# Reading the interface of a minibinder for PCu(A)C

The binder covers a methionine-rich patch of strands and loops on the copper chaperone PCu(A)C from Actinomadura. Prolines and a few charged side chains share this surface, which a 65-residue minibinder meets with a helix and several strands.

Target sequence: MKRSAAALAAFLLPLAACSAQDADDDGPRLTVTGAYVRQPPMPDMAAGYLTVRNSGTDADTLVAASSDISGEVQLHTTTPEGKMKQVESWAVPARGRLELSMGGDHLMLMRLKRMPKVGDTVTFTLRFTTSPPMTVRAPVKPTGHRPGSPGTEHEHG

Starting binder: EVKISFFKLASDYDFLMKKGAKKKLYKKDGKYVLRLEKEIKGKIYYFIFTMDKDYNIYFKVEEKQ

Folding the sequences together gives this model.
Amino acid sequence: MKRSAAALAAFLLPLAACSAQDADDDGPRLTVTGAYVRQPPMPDMAAGYLTVRNSGTDADTLVAASSDISGEVQLHTTTPEGKMKQVESWAVPARGRLELSMGGDHLMLMRLKRMPKVGDTVTFTLRFTTSPPMTVRAPVKPTGHRPGSPGTEHEHG
Amino acid sequence: EVKISFFKLASDYDFLMKKGAKKKLYKKDGKYVLRLEKEIKGKIYYFIFTMDKDYNIYFKVEEKQ
């Protein structure tokens, strides 16, 4: 049995307590919050919104999305003139977030396989450059839904 | 016509439908057209939204008679 200095050096990193599976690993650490789809005014397309939070030390990039109800999901931005443009990707800054919002960046669901209605849930799969794909469930909200600011404009009466 | 965001479309649609507007949805030249008809103070207005194949949304209001 070899208890040589080499084995001791490798074992003397217990204070790092960093396992291959530990959340202390370098890189992005993504969480998705606030996902929803607005019930669309028109039958062929809908908009989806979500926030990707990154508590990690490295940036990531959202490069694609798909959905169970759509033949194609595109990433869109809105210019100050109200013009919508497809974009290829969005940065998710280290220790920051990517926030999709009305009047801003959003997911556009094209070629709908079914009409999303209030009470439904839409599934998104988000693909990133670095992180594994994330699947999120997005409730369908009324066409006029206005998400509150975090913590203060929530509807509760 | 002016360009609007999808957000503005959704907000205007919700407001007008809650006020009892009548909707007509059709396609013309590859564009979706949503027309909302609403009587306001004795006059009938058409709120017309057009979405082209590039997902630009245009809006105009016309008074009917």
């Amino acid at each position: 049995m070899k208890r040589s200095a080499a084995a001791l050096a490798a074992f003397l990193l217990p204070l790092a307590a960093c396992s291959a599976q530990d959340a202390d690993d370098d890189g992005p650490r993504l969480t998705v919050t606030g996902a929803y789809v607005r019930q669309p005014p028109m039958p062929d397309m809908a908009a989806g919104y979500l926030t990707v939070r990154n508590s990690g030390t490295d940036a990531d990039t959202l490069v694609a999305a798909s959905s169970d109800i759509s033949g194609e999901v595109q990433l869109h931005t809105t210019t100050p003139e109200g013009k919508m443009k497809q974009v290829e990707s969005w940065a998710v800054p280290a220790r920051g977030r990517l926030e999709l919002s009305m009047g801003g960046d959003h997911l556009m669901l094209m070629r709908l396989k079914r009409m999303p209605k209030v009470g439904d849930t839409v599934t998104f799969t988000l693909r990133f450059t670095t992180s594994p794909p994330m699947t999120v469930r997005a409730p369908v909200k009324p066409t006029g839904h206005r998400p509150g600011s975090p913590g203060t404009e929530h509807e509760h009466g | 016509e002016v360009k609007i965001s999808f957000f503005k479309l959704a907000s205007d649609y919700d407001f007008l439908m809650k006020k009892g507007a009548k909707k007509k949805l059709y396609k013309k030249d590859g564009k979706y057209v949503l027309r909302l008809e609403k009587e306001i103070k004795g006059k009938i207005y058409y709120f017309i939204f057009t979405m082209d194949k590039d997902y630009n949304i245009y809006f105009k209001v016309e008074e009917k008679q």

Nothing here is measured in a laboratory: structures and outcomes alike are computed predictions. Each trial makes substitutions in the best binder so far, called the reference, and is compared with it.

## A10I

Problem: Binder A10, in the helix, only grazes target R38, P41 and T143. Does A10I weaken predicted binding?

Solution: No, predicted binding is far stronger, and this becomes the reference. I10 packs against target R38, P41 and M102, while binder F7 gains target M84 and H106. The larger hydrophobic side chain probably fills space that alanine leaves empty.

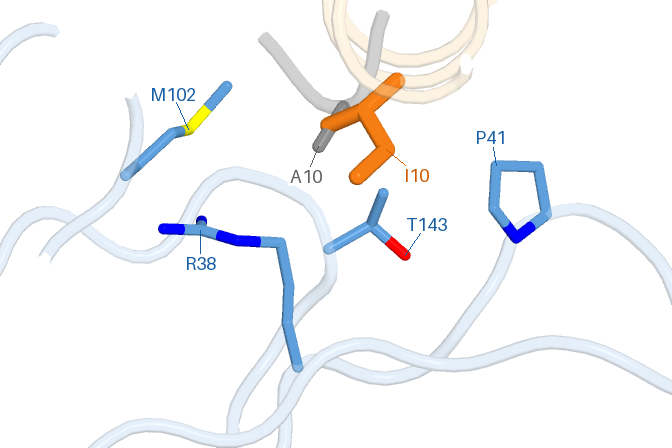
A10I beside target R38, P41, M102 and T143, with the old side chain gray, the new one orange and target residues blue. The close-ups each come from a single predicted structure, whose polar contacts are dashed; some don't hold up in repeat predictions, and the text doesn't count them.

## K18L

Problem: Binder K18, in the helix, has no lasting target contact. Does K18L enhance predicted affinity?

Solution: No, predicted affinity is greatly diminished. The variant cannot be placed reliably on the target, and the contacts do not explain why.

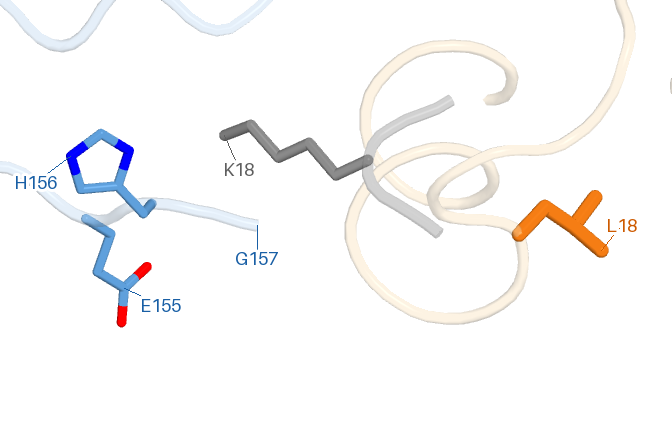
K18L laid onto the reference pose, with target E155, H156 and G157.

## L9M

Problem: Binder L9, in the helix, rests against target P41 and M42. Is L9M a downgrade?

Solution: No, it is predicted to be a lateral move, so L9 stays. Methionine keeps both contacts, suggesting that either hydrophobic side chain serves.

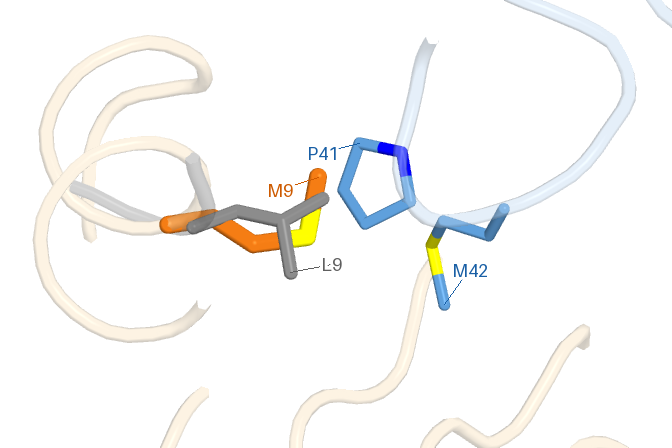
L9M with target P41 and M42.

## D14S/K18N

Problem: In the binder helix, D14 lies against target G144, while K18 has no regular partner. Does D14S/K18N make a weaker binder?

Solution: Yes, predicted binding is weaker. S14 only brushes target T143 and G144, and N18 finds no partner. Looser packing may contribute, but neither substitution is tested alone.

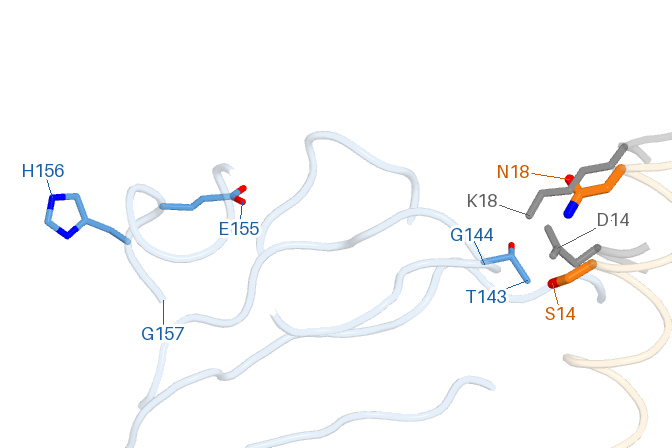
D14S/K18N with target T143, G144, E155, H156 and G157.

## Y55N

Problem: Binder Y55, on strand 4, packs against target D44, M45 and M110 and hydrogen-bonds to D44 and the R111 backbone. Does Y55N enhance modelled affinity?

Solution: No, modelled affinity is diminished. N55 keeps the D44 bond and touches both methionines, but loses the R111 bond and D44 packing, probably because it is shorter.

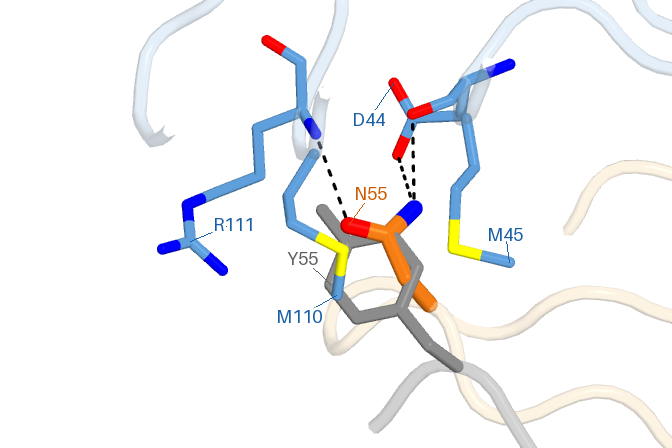
Y55N with target D44, M45, M110 and R111.

## L25K

Problem: Binder L25, on strand 1, sits against target P43. Should L25K count as a downgrade?

Solution: Yes, a predicted downgrade. K25 merely skims target P41, M42, P43 and M115, and binder F7 loses target M84 and H106. A charged side chain seems a poor cover for this nonpolar stretch.

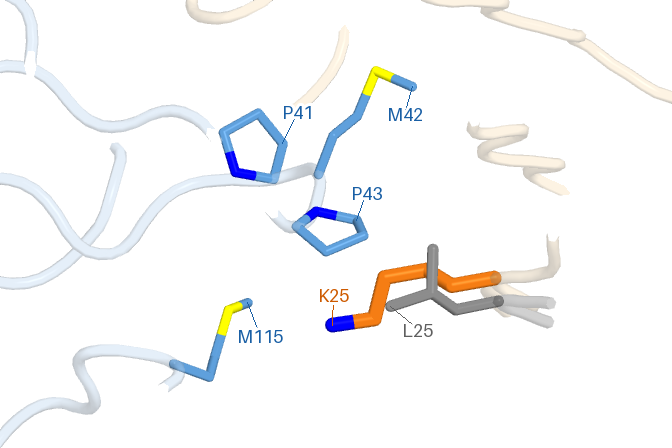
L25K with target P41, M42, P43 and M115.

## Y13I

Problem: Binder Y13, in the helix, contacts target P41 and T143. Is Y13I expected to weaken binding?

Solution: Yes, predicted binding is much weaker. I13 retains P41 but loses T143, suggesting that tyrosine's reach is needed to span both.

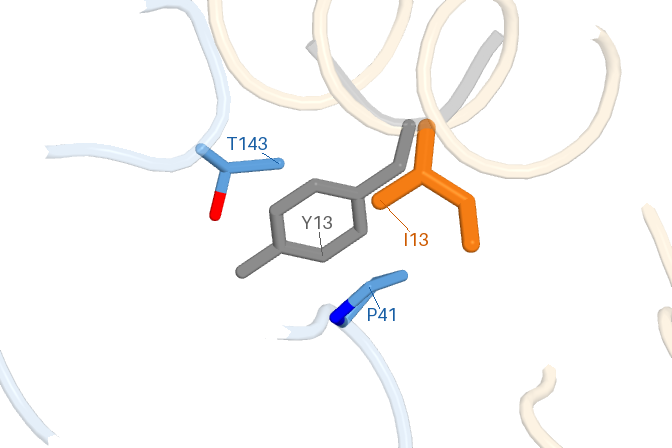
Y13I with target P41 and T143.

## Y55F

Problem: Binder Y55 hydrogen-bonds to target D44 and the R111 backbone while lying against D44, M45 and M110. Does Y55F enhance computed affinity?

Solution: No, computed affinity falls sharply. F55 keeps only the methionine contacts. Phenylalanine lacks just the hydroxyl, so the lost hydrogen bonds are the likely cause.

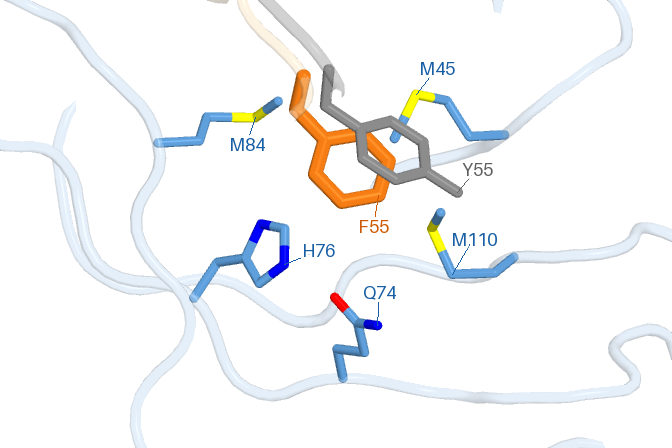
Y55F, with the reference laid onto the new pose, beside target M45, Q74, H76, M84 and M110.

## F6R/T50S

Problem: Binder F6, in the helix, nestles among target M45, A46, M84 and M108. Binder T50, on strand 3, grazes target M42. Is F6R/T50S a downgrade?

Solution: Yes, a large predicted downgrade. R6 loses A46, and S50 has no stable contact. Binder F7 also loses target M84 and H106, and binder L9 loses target M42. Burying a charge is a plausible cause, though this trial cannot separate the substitutions.

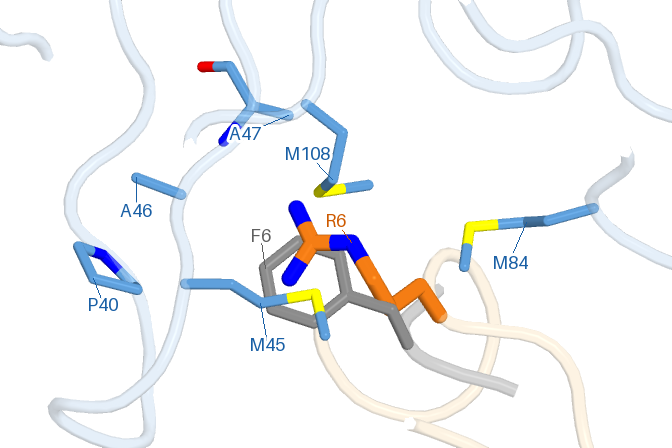
F6R with target P40, M45, A46, A47, M84 and M108.

## L34E

Problem: Binder L34, on strand 2, leans on target M42. Does L34E make a weaker binder?

Solution: Yes, modelled binding is weaker. E34 still touches M42, so the contacts alone give no explanation. A carboxylate probably suits methionine less well than leucine does.

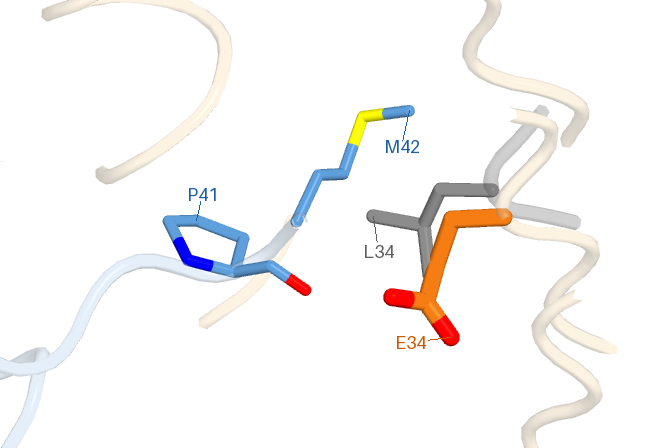
L34E with target P41 and M42.

## Y55V

Problem: Binder Y55 engages target D44, M45, M110 and R111. Does Y55V enhance predicted affinity?

Solution: No, predicted affinity is greatly diminished. V55 touches only the methionines. Binder M51 gains target D44, but binder F6 loses target A46, and binder K18 nears the similarly charged target R146. Of the three replacements for Y55, only asparagine keeps the D44 bond, which may explain its smaller penalty.

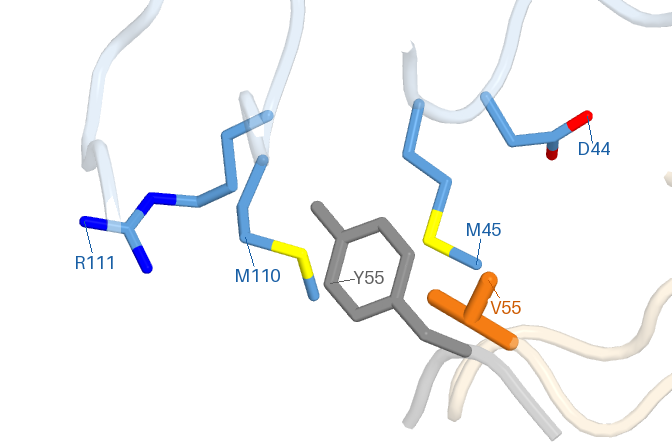
Y55V with target D44, M45, M110 and R111.

## F6Y/F7D

Problem: Binder F6 contacts target M45, A46, M84 and M108, and its helix neighbor F7 contacts target M84, M102 and H106. Is F6Y/F7D a downgrade?

Solution: No, it is a predicted upgrade and becomes the reference. Y6 keeps the ring's contacts, adds target A47 and hydrogen-bonds to the M45 backbone. D7 retains M102 and hydrogen-bonds to target T78 and the G103 backbone. The added bonds probably help, but neither substitution can be credited alone.

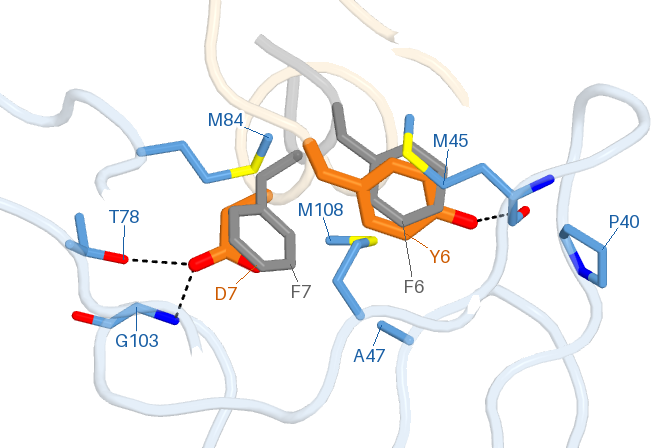
F6Y/F7D with target P40, M45, A47, T78, M84, G103 and M108.

## Y6R

Problem: Binder Y6 sits among target M45, A46, A47, M84 and M108, bonded to the M45 backbone. Does Y6R weaken predicted binding?

Solution: Yes, predicted binding is far weaker. No reliable bound arrangement emerges, so new contacts cannot be read. As with F6R/T50S, the nonpolar pocket appears to disfavor arginine.

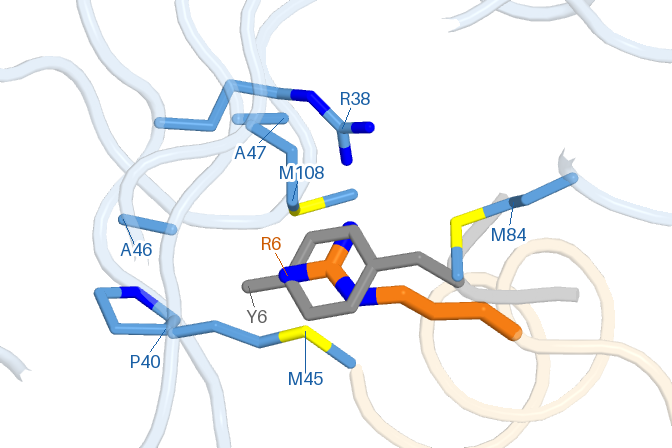
Y6R with target M45, A46, A47, M84 and M108.

## S5N

Problem: Binder S5, in the loop before the helix, hydrogen-bonds to the target G82 backbone and touches target K83. Does S5N enhance modelled affinity?

Solution: Yes, modelled affinity is enhanced, and this becomes the reference. N5 keeps the G82 bond and trades K83 for target M84, which binder D7 now also touches. Fuller coverage of that methionine may explain the gain.

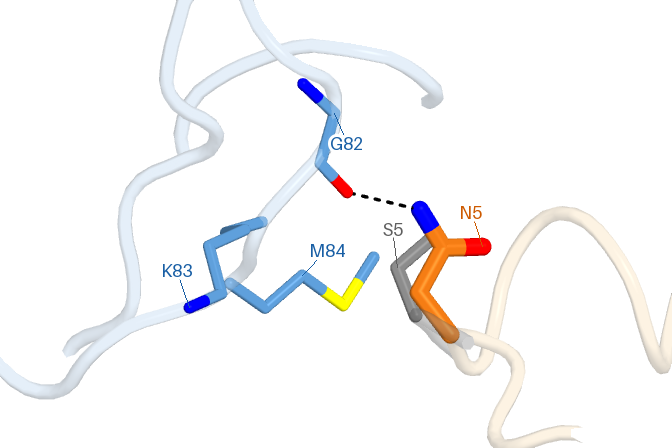
S5N with target G82, K83 and M84.

## I10Q

Problem: Binder I10 now packs against target P41, M102 and T143. Should I10Q count as a downgrade?

Solution: Yes, a large predicted downgrade. Q10 touches target R38 and T143 and hydrogen-bonds to the Q39 backbone, but leaves P41 and M102. The new bond apparently cannot replace hydrophobic packing, which alanine also provides poorly.

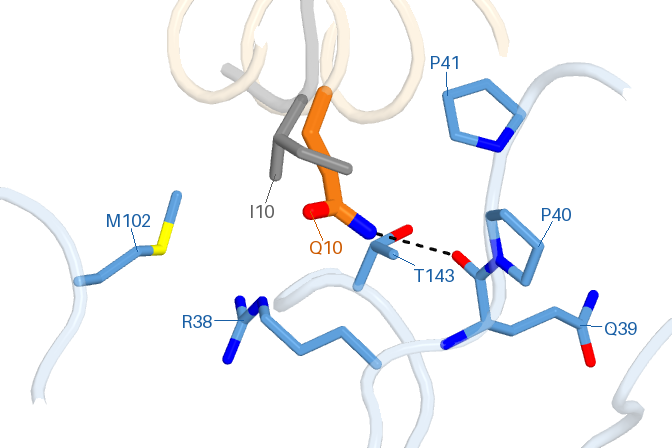
I10Q with target R38, Q39, P40, P41, M102 and T143.

## Y6D

Problem: Binder Y6 fills the pocket of target M45, A46, A47, M84 and M108 and bonds to the M45 backbone. Does Y6D make a weaker binder?

Solution: Yes, predicted binding is weaker. D6 keeps M84 and M108 and hydrogen-bonds to target H106, but loses M45, A46 and A47. Binder D7 trades target M84 for a bond to T78, and binder I10 gains target R38. The short, charged side chain probably underfills the pocket.

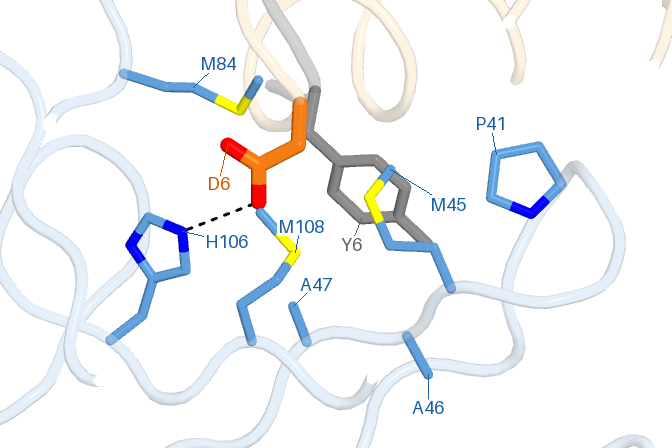
Y6D with target M45, A46, A47, M84, H106 and M108.

## The design with S5N/F6Y/F7D/A10I

The best design overall has a confidently modelled interface and is predicted to bind far better than the starting binder.

Final sequence: EVKINYDKLISDYDFLMKKGAKKKLYKKDGKYVLRLEKEIKGKIYYFIFTMDKDYNIYFKVEEKQ

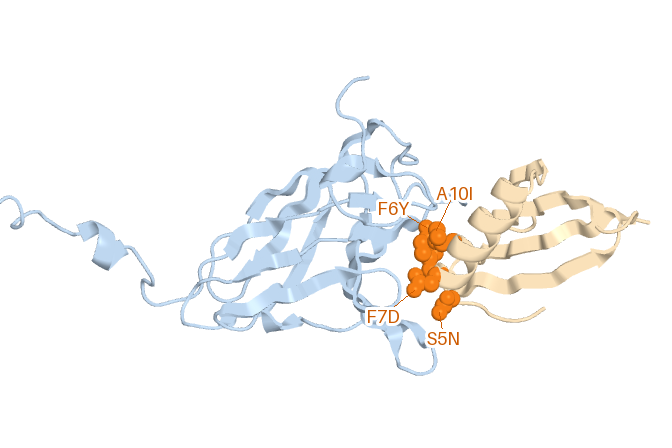
The whole complex, with the target pale blue, the binder pale orange and the S5N/F6Y/F7D/A10I side chains as orange spheres.

## What this target wants from a binder

The predictions favor a helix that covers the target's methionines and prolines. Binder position 6 suits an aromatic ring among target M45, M84 and M108. Position 10 suits a hydrophobic side chain such as isoleucine against target P41 and M102, and position 13 suits tyrosine spanning target P41 and T143. Leucines at binder positions 9, 25 and 34 cover the target's P41 to P43 loop, with methionine comparable at 9.

Hydrogen bonds are favored where packing accompanies them: binder N5, Y6 and D7 reach the backbones of target G82, M45 and G103 respectively, although Y6 and D7 are introduced only together. Binder position 55 does best with tyrosine, which covers target M45 and M110 while bonding to D44 and R111.

The predictions argue against charges at binder positions 6, 25 and 34, alanine or glutamine at 10, a shorter side chain at 13, and losing the hydroxyl at 55. They also support keeping binder D14 and K18, though D14 is never changed alone and the role of K18 remains unexplained.